# Reading the interface of a minibinder against a staphylococcal AraC effector-binding domain

The target is an AraC effector-binding domain-containing protein from Staphylococcus. Its site combines hydrophobic side chains from helices and strands with polar loops. All structures and binding effects here are computational predictions, with no experimental measurements behind them.

Target sequence: MNYRVEEKVSFIVSGYIREYASGQEAQENIYRFWLDFNEYNNGQYLMGLKNNQLDGLVGLCIPRQSGAMDYLIGVSVNKAINGCETIELPVTKYIVFDAVGKMPESIHRAMKEIHQQVLPKLDITLKNAPFFELYHSGDTEDDNYVTELWFPIE

Starting binder, 88 residues: MKYTEEEIQKLLKDATEYANIVEEIYKKSIDPSEEEMKKVNETLAKMQENLIILFAIEDQLTEEQKEKYQELVKAINLLQRPFYFIAR

Predicted complex (target, then binder):
Amino acid sequence: MNYRVEEKVSFIVSGYIREYASGQEAQENIYRFWLDFNEYNNGQYLMGLKNNQLDGLVGLCIPRQSGAMDYLIGVSVNKAINGCETIELPVTKYIVFDAVGKMPESIHRAMKEIHQQVLPKLDITLKNAPFFELYHSGDTEDDNYVTELWFPIE
Amino acid sequence: MKYTEEEIQKLLKDATEYANIVEEIYKKSIDPSEEEMKKVNETLAKMQENLIILFAIEDQLTEEQKEKYQELVKAINLLQRPFYFIAR
Repeated sequence: MNYRVEEKVSFIVSGYIREYASGQEAQENIYRFWLDFNEYNNGQYLMGLKNNQLDGLVGLCIPRQSGAMDYLIGVSVNKAINGCETIELPVTKYIVFDAVGKMPESIHRAMKEIHQQVLPKLDITLKNAPFFELYHSGDTEDDNYVTELWFPIE
Repeated sequence: MKYTEEEIQKLLKDATEYANIVEEIYKKSIDPSEEEMKKVNETLAKMQENLIILFAIEDQLTEEQKEKYQELVKAINLLQRPFYFIAR
């Protein structure tokens, strides 16, 4: 699996947020959030407001105390979007992986490989901080579609 | 609500053991069975119950106990990550 390391300046992401009581609840329900989000053309709206910090829609996983998490679907912006939630991401390094193929199976397969095979072989420490998927424009049903998976590292 | 020192230590110890159980399942199995995943999910739920209590009583924790709590929060977040991702 291909990866790169990128240093990123501080930036903000604005979008719509849902709260989940656990990782399992998130896993079982985030797809429904995406379905609702897509049904009302929210992607077109947000993409029209994005800046150039990240080139696409962001699925942002926000760990909370006690194992809960929030999930935000948004875009990087220069100013908070009125009516949206906004999260500031600090200056940090990221390890970035390409999940290649038809969604959502490509992401599920990539996540298992990253955590079970790739990260254990690297001398890298993940931060307990927000991490995200980056979805570029394009056909998510395409066998060549690439989703980027961004993890903050120490 | 007030917890005794012994109760706090048990919450921390049990959460650590739950994390170890999940880690051992993942270590033994690249592709855990349906039964193994049920055990993982049940164990993570127990771990989370303890972490919810510890967060609610954070002001009762010593600095060492707060550090252990934060390590356990990092652990549950990492143990949950293999199954997080949905995009559609």

The binder engages mainly through its second and third helices and its C-terminal tail. Each trial modifies the running best, initially this starting design.

## Trial 1: Y84A + F85K

Y84A + F85K is disfavored by the calculation. In the binder's tail, Tyr84 lies against target Gly23, Met69 and Phe131, while Phe85 meets Cys61, Ile107, Met111, Phe131 and Glu133. The variant cannot be placed reliably. Removing both rings and bringing a charge to a largely hydrophobic surface probably explains this, though the swaps cannot be separated.

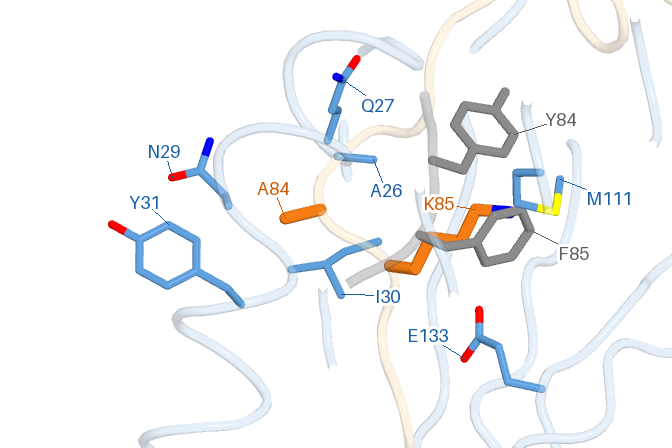
Y84A + F85K laid onto the earlier pose near target Gln27, Ile30, Met111 and Glu133, with old side chains gray, new ones orange and target residues blue. Dashes in these pictures mark polar contacts in a single prediction; the text counts only contacts that most of the models share.

## Trial 2: F85I

F85I leaves the prediction about level and is not kept. Isoleucine retains only target Glu133 among the ring's partners, so an aromatic seems unnecessary here.

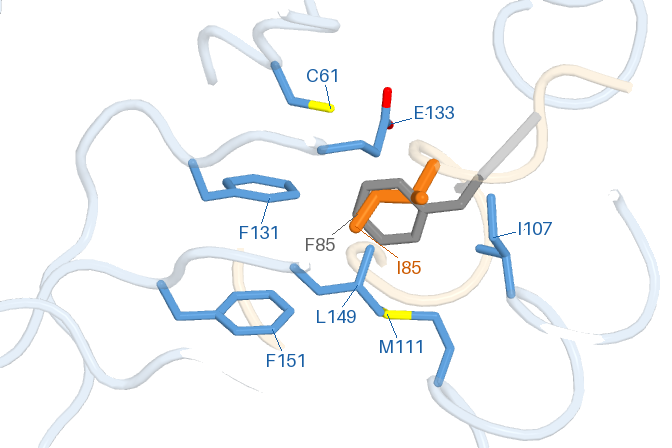
F85I with target Cys61, Ile107, Met111 and Glu133.

## Trial 3: L51T + R81K

L51T + R81K comes out behind in the prediction. Binder Leu51, in helix 2, originally touches target Ser66, and Arg81, ending helix 3, rests against target His115, Phe131 and Phe151. No dependable pose emerges, so either swap could be responsible.

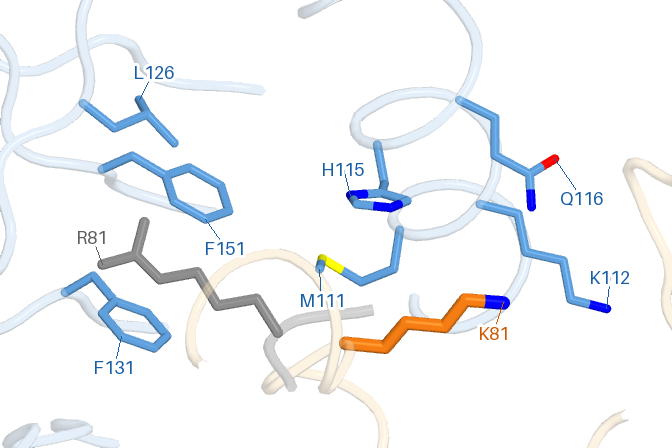
R81K with target His115, Phe131 and Phe151.

## Trial 4: L51H

L51H is expected to give a weaker binder. Its placement is uncertain, but a polar ring may fit beside target Ser66 less comfortably than leucine does.

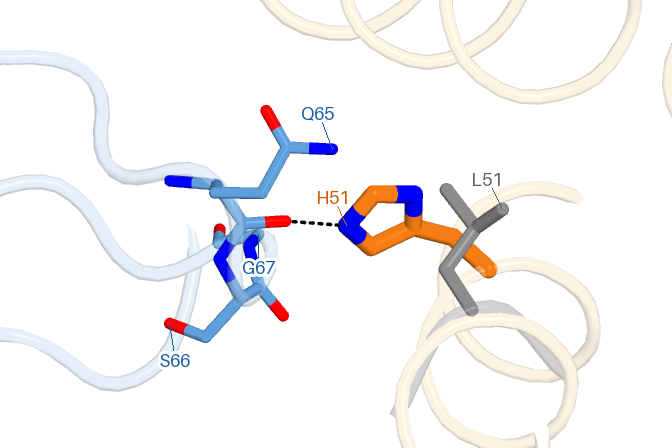
L51H with target Gln65, Ser66 and Gly67.

## Trial 5: F55E + N77H

F55E + N77H is strongly favored by the calculation and becomes the running best. In helix 2, binder Phe55 touches target Gln65, whereas Glu55 reaches Ser66 too. In helix 3, binder His77 gives up asparagine's hydrogen bond to target Asn128, keeps Pro63, adds Gly67 and hydrogen-bonds to the Arg64 backbone.

Binder Gln48, Tyr69 and Val73 also gain contacts with this target loop, while Leu51 leaves it. Both new side chains plausibly suit its polar groups, but neither can take sole credit.

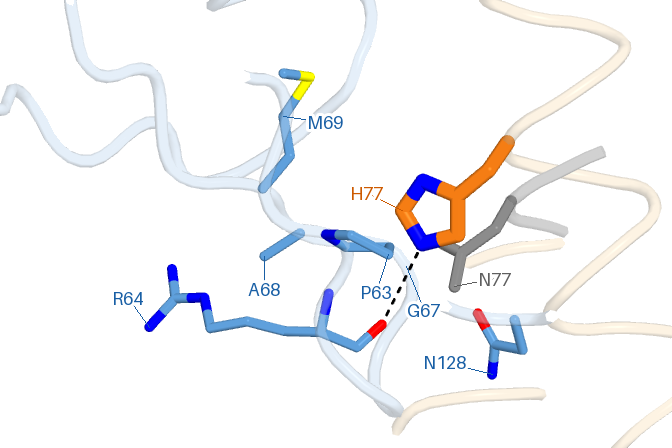
N77H with target Pro63, Arg64, Gly67 and Asn128.

## Trial 6: K74M + L78N + Q80E

The calculation disfavors K74M + L78N + Q80E, all in helix 3. Met74 stays against target Leu126 and Asn128 but cannot reproduce lysine's hydrogen bond to the Leu126 backbone. Polar Asn78 only grazes Leu126, which leucine contacts properly. Glu80 keeps target Gly23 but loses its backbone hydrogen bond to Gln27. Any of these losses could matter.

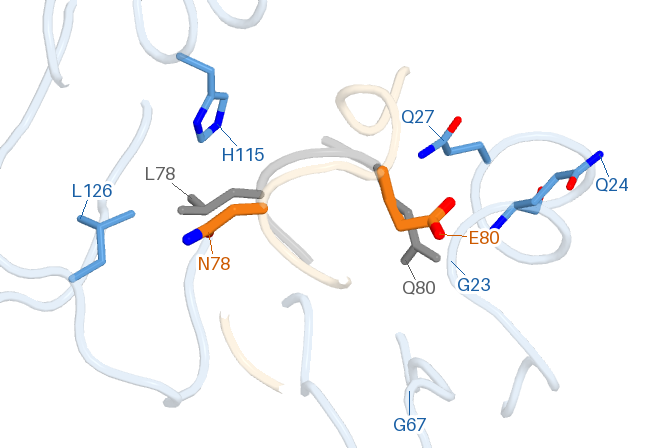
L78N and Q80E with target Gly23, Gln27, His115 and Leu126.

## Trial 7: N41R

N41R is expected to be a much weaker binder. Asn41, in the binder's helix 2, sits against target Gln24, and with arginine the complex has no trustworthy pose. The longer, charged side chain may be hard to accommodate.

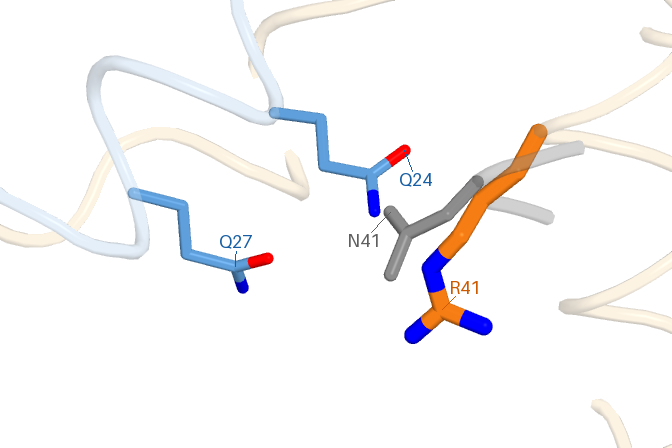
N41R with target Gln24 and Gln27.

## Trial 8: R81Q

R81Q comes out ahead in the prediction and is carried forward. In the running best, binder Arg81 lies against target Phe131 and Phe151. Glutamine keeps Phe131 and both touches and hydrogen-bonds to His115, while binder Tyr84 picks up target Gly23 and Phe131. A neutral amide probably suits these surroundings because it can hydrogen-bond without bringing a charge into them.

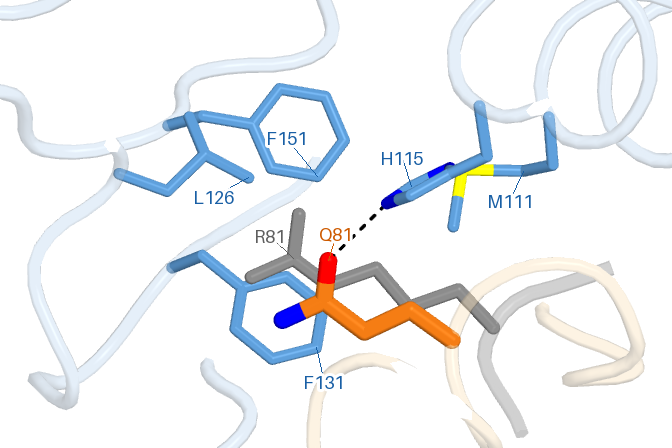
R81Q with target His115, Phe131 and Phe151.

## Trial 9: A87G

A87G makes essentially no predicted difference and is set aside. Ala87, in the binder's tail, contacts target Pro104 and makes a backbone hydrogen bond to Trp34. Glycine merely brushes both, but binder Arg88 gains a backbone hydrogen bond to target Tyr135, which may compensate.

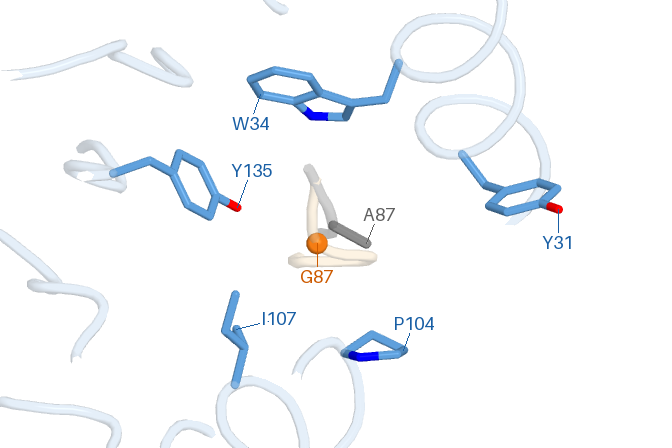
A87G with target Trp34, Pro104 and Tyr135.

## Trial 10: N41H

N41H falls far behind in the prediction. Histidine keeps asparagine's contact with target Gln24 and even adds a hydrogen bond to Gln27. However, binder Gln48, Glu55 and Tyr69 each lose a contact with the target's Gln65–Gly67 loop, and binder Leu51 returns to Ser66. As with arginine, extra bulk may be the problem, here apparently shifting the helix.

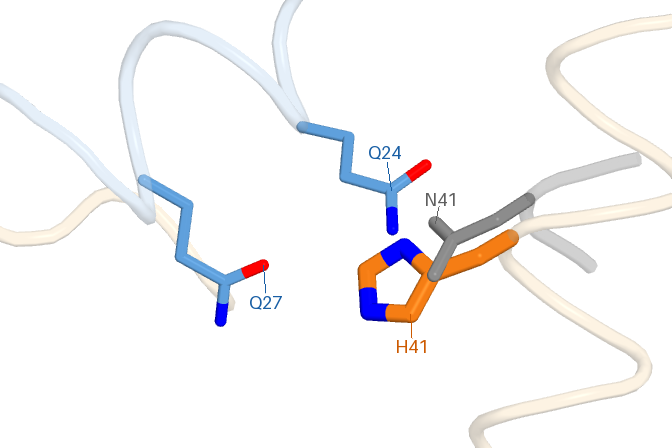
N41H with target Gln24 and Gln27.

## Trial 11: I30E + F85I + A87G

I30E + F85I + A87G is expected to be a stronger binder and becomes the running best. Binder position 30, in the loop after helix 1, keeps its backbone hydrogen bond to target Gln116. Phe85, by now against target Gln27, gives way to an isoleucine against His108. Gly87 loses alanine's Pro104 contact and Trp34 hydrogen bond, while binder Ile86 gains target Ile107 and a backbone hydrogen bond to His108.

Both tail swaps are neutral when tried alone on earlier designs. The gain could come from their combination or from Glu30, which is never tested separately.

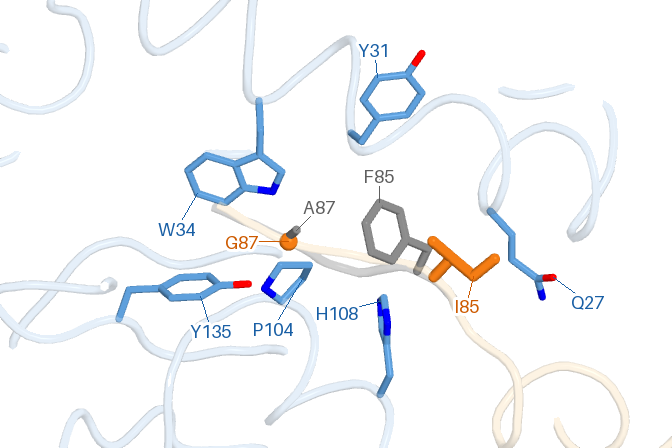
F85I and A87G with target Gln27, Trp34, His108 and Tyr135.

## Trial 12: E49K + E71I + K74A

E49K + E71I + K74A is heavily disfavored by the calculation. Binder Glu49 (helix 2) and Glu71 (helix 3) have no stable target partners, whereas Lys74 engages target Leu126 and Asn128. With the pose unresolved, losing lysine's hydrogen bond is only one candidate, since the glutamate swaps could affect the binder's own fold.

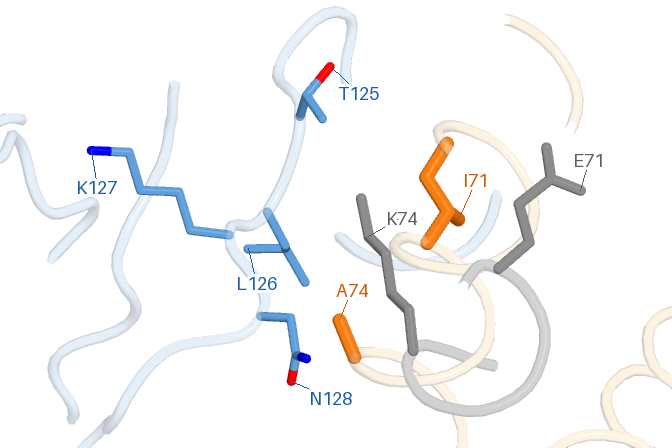
E71I and K74A with target Thr125, Leu126 and Asn128.

## Trial 13: V22L + Y26D

V22L + Y26D is expected to bind more weakly. Neither helix 1 position holds a lasting target contact before or after, yet binder Gln48 loses target Ser22 and Gly67, and Glu55 loses Ser66. Altered packing within the binder is a possible cause, but the local contacts offer no explanation.

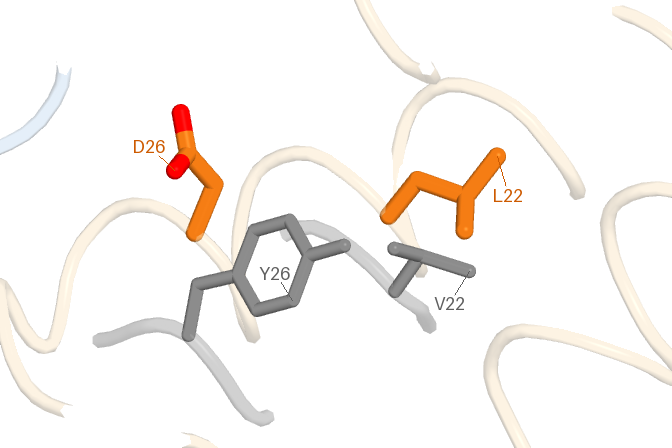
V22L + Y26D, with no target residue close enough to draw.

## Trial 14: Y26D + I52K + K74A

The prediction puts Y26D + I52K + K74A far behind. Binder Asp26 now skims target Gln116, and Lys52, in helix 2, is as marginal against Ser66 as isoleucine is. Ala74 still touches target Asn128 but lacks the hydrogen bond to Leu126, and contacts along the Gln65–Gly67 loop rearrange. Every variant lacking Lys74 fares worse, although each carries other swaps.

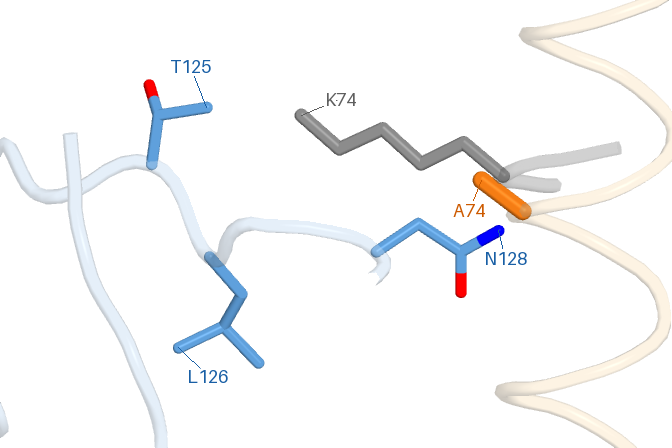
K74A with target Thr125, Leu126 and Asn128.

## Trial 15: E30P

E30P is neither favored nor disfavored by the calculation, so glutamate stays. Proline preserves the backbone hydrogen bond to target Gln116, suggesting that this contact does not depend on a negative side chain.

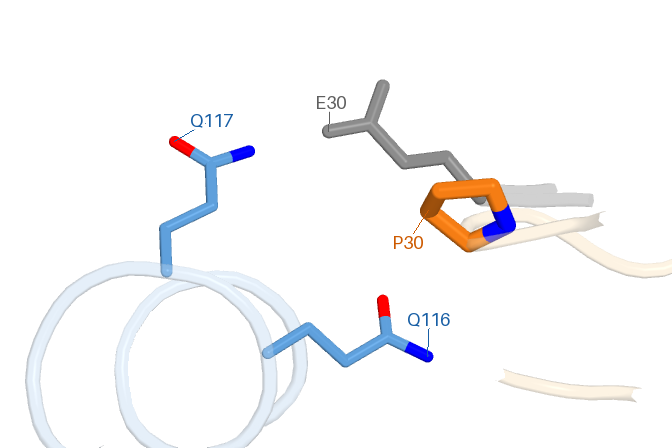
E30P with target Gln116 and Gln117.

## Trial 16: N41H + A56E

N41H + A56E is expected to be a far weaker binder. Binder position 56, in helix 2, has no persistent target contact as either residue. His41 touches target Gln24 as asparagine does, but Gln48 loses target Ser22 and Gly67, and Glu55 trades its packing against Ser66 for a hydrogen bond. Histidine is the likelier culprit, given its earlier result alone.

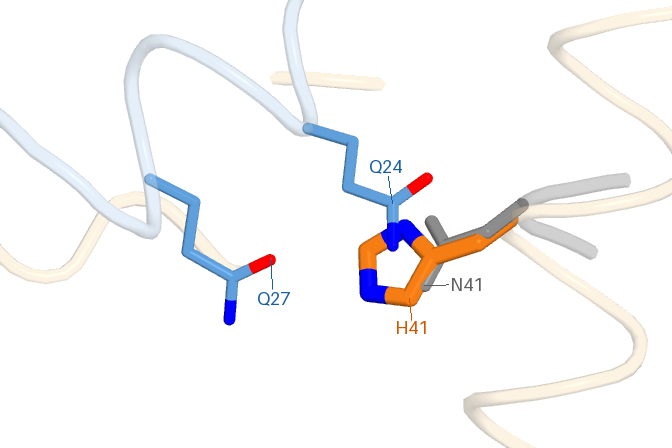
N41H with target Gln24 and Gln27.

## What the target wants from a binder

The overall best comes from trial 11 and carries I30E + F55E + N77H + R81Q + F85I + A87G. It comes out far ahead of the start in the prediction, with a confidently modelled interface.

Final sequence: MKYTEEEIQKLLKDATEYANIVEEIYKKSEDPSEEEMKKVNETLAKMQENLIILEAIEDQLTEEQKEKYQELVKAIHLLQQPFYIIGR

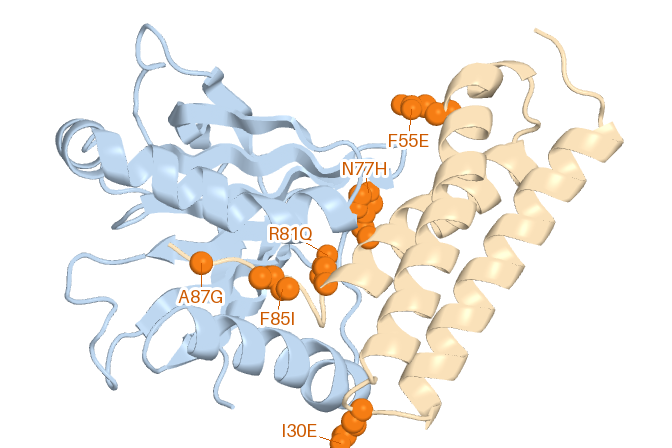
The final complex, with the target pale blue, the binder pale orange and side chains that differ from the start as orange spheres.

The predictions favor polar partners along the target's Pro63–Gly67 stretch: binder Glu55 and His77 as a pair, supported by Gln48, Tyr69 and Gln70. They favor neutral Gln81 against target His115 and Phe131, and compact Asn41 beside Gln24. Lys74 and Leu78 appear worth keeping against target Leu126, though that evidence comes from combined swaps. Binder Asp31 retains its salt bridge with target Lys112.

In the tail, the favored design uses hydrophobic side chains, with Tyr84 against target Met69 and Phe131, Ile85 against His108, and Ile86 against Ile30 and Ile107. Binder positions 30, 85 and 87 tolerate some variation.

The calculations argue against arginine or histidine at binder position 41, histidine at 51, and replacing both tail rings with alanine and lysine. Even swaps away from the interface can be costly, and several disfavored variants share the loss of Gln48's contact with target Gly67 and Glu55's packing against Ser66.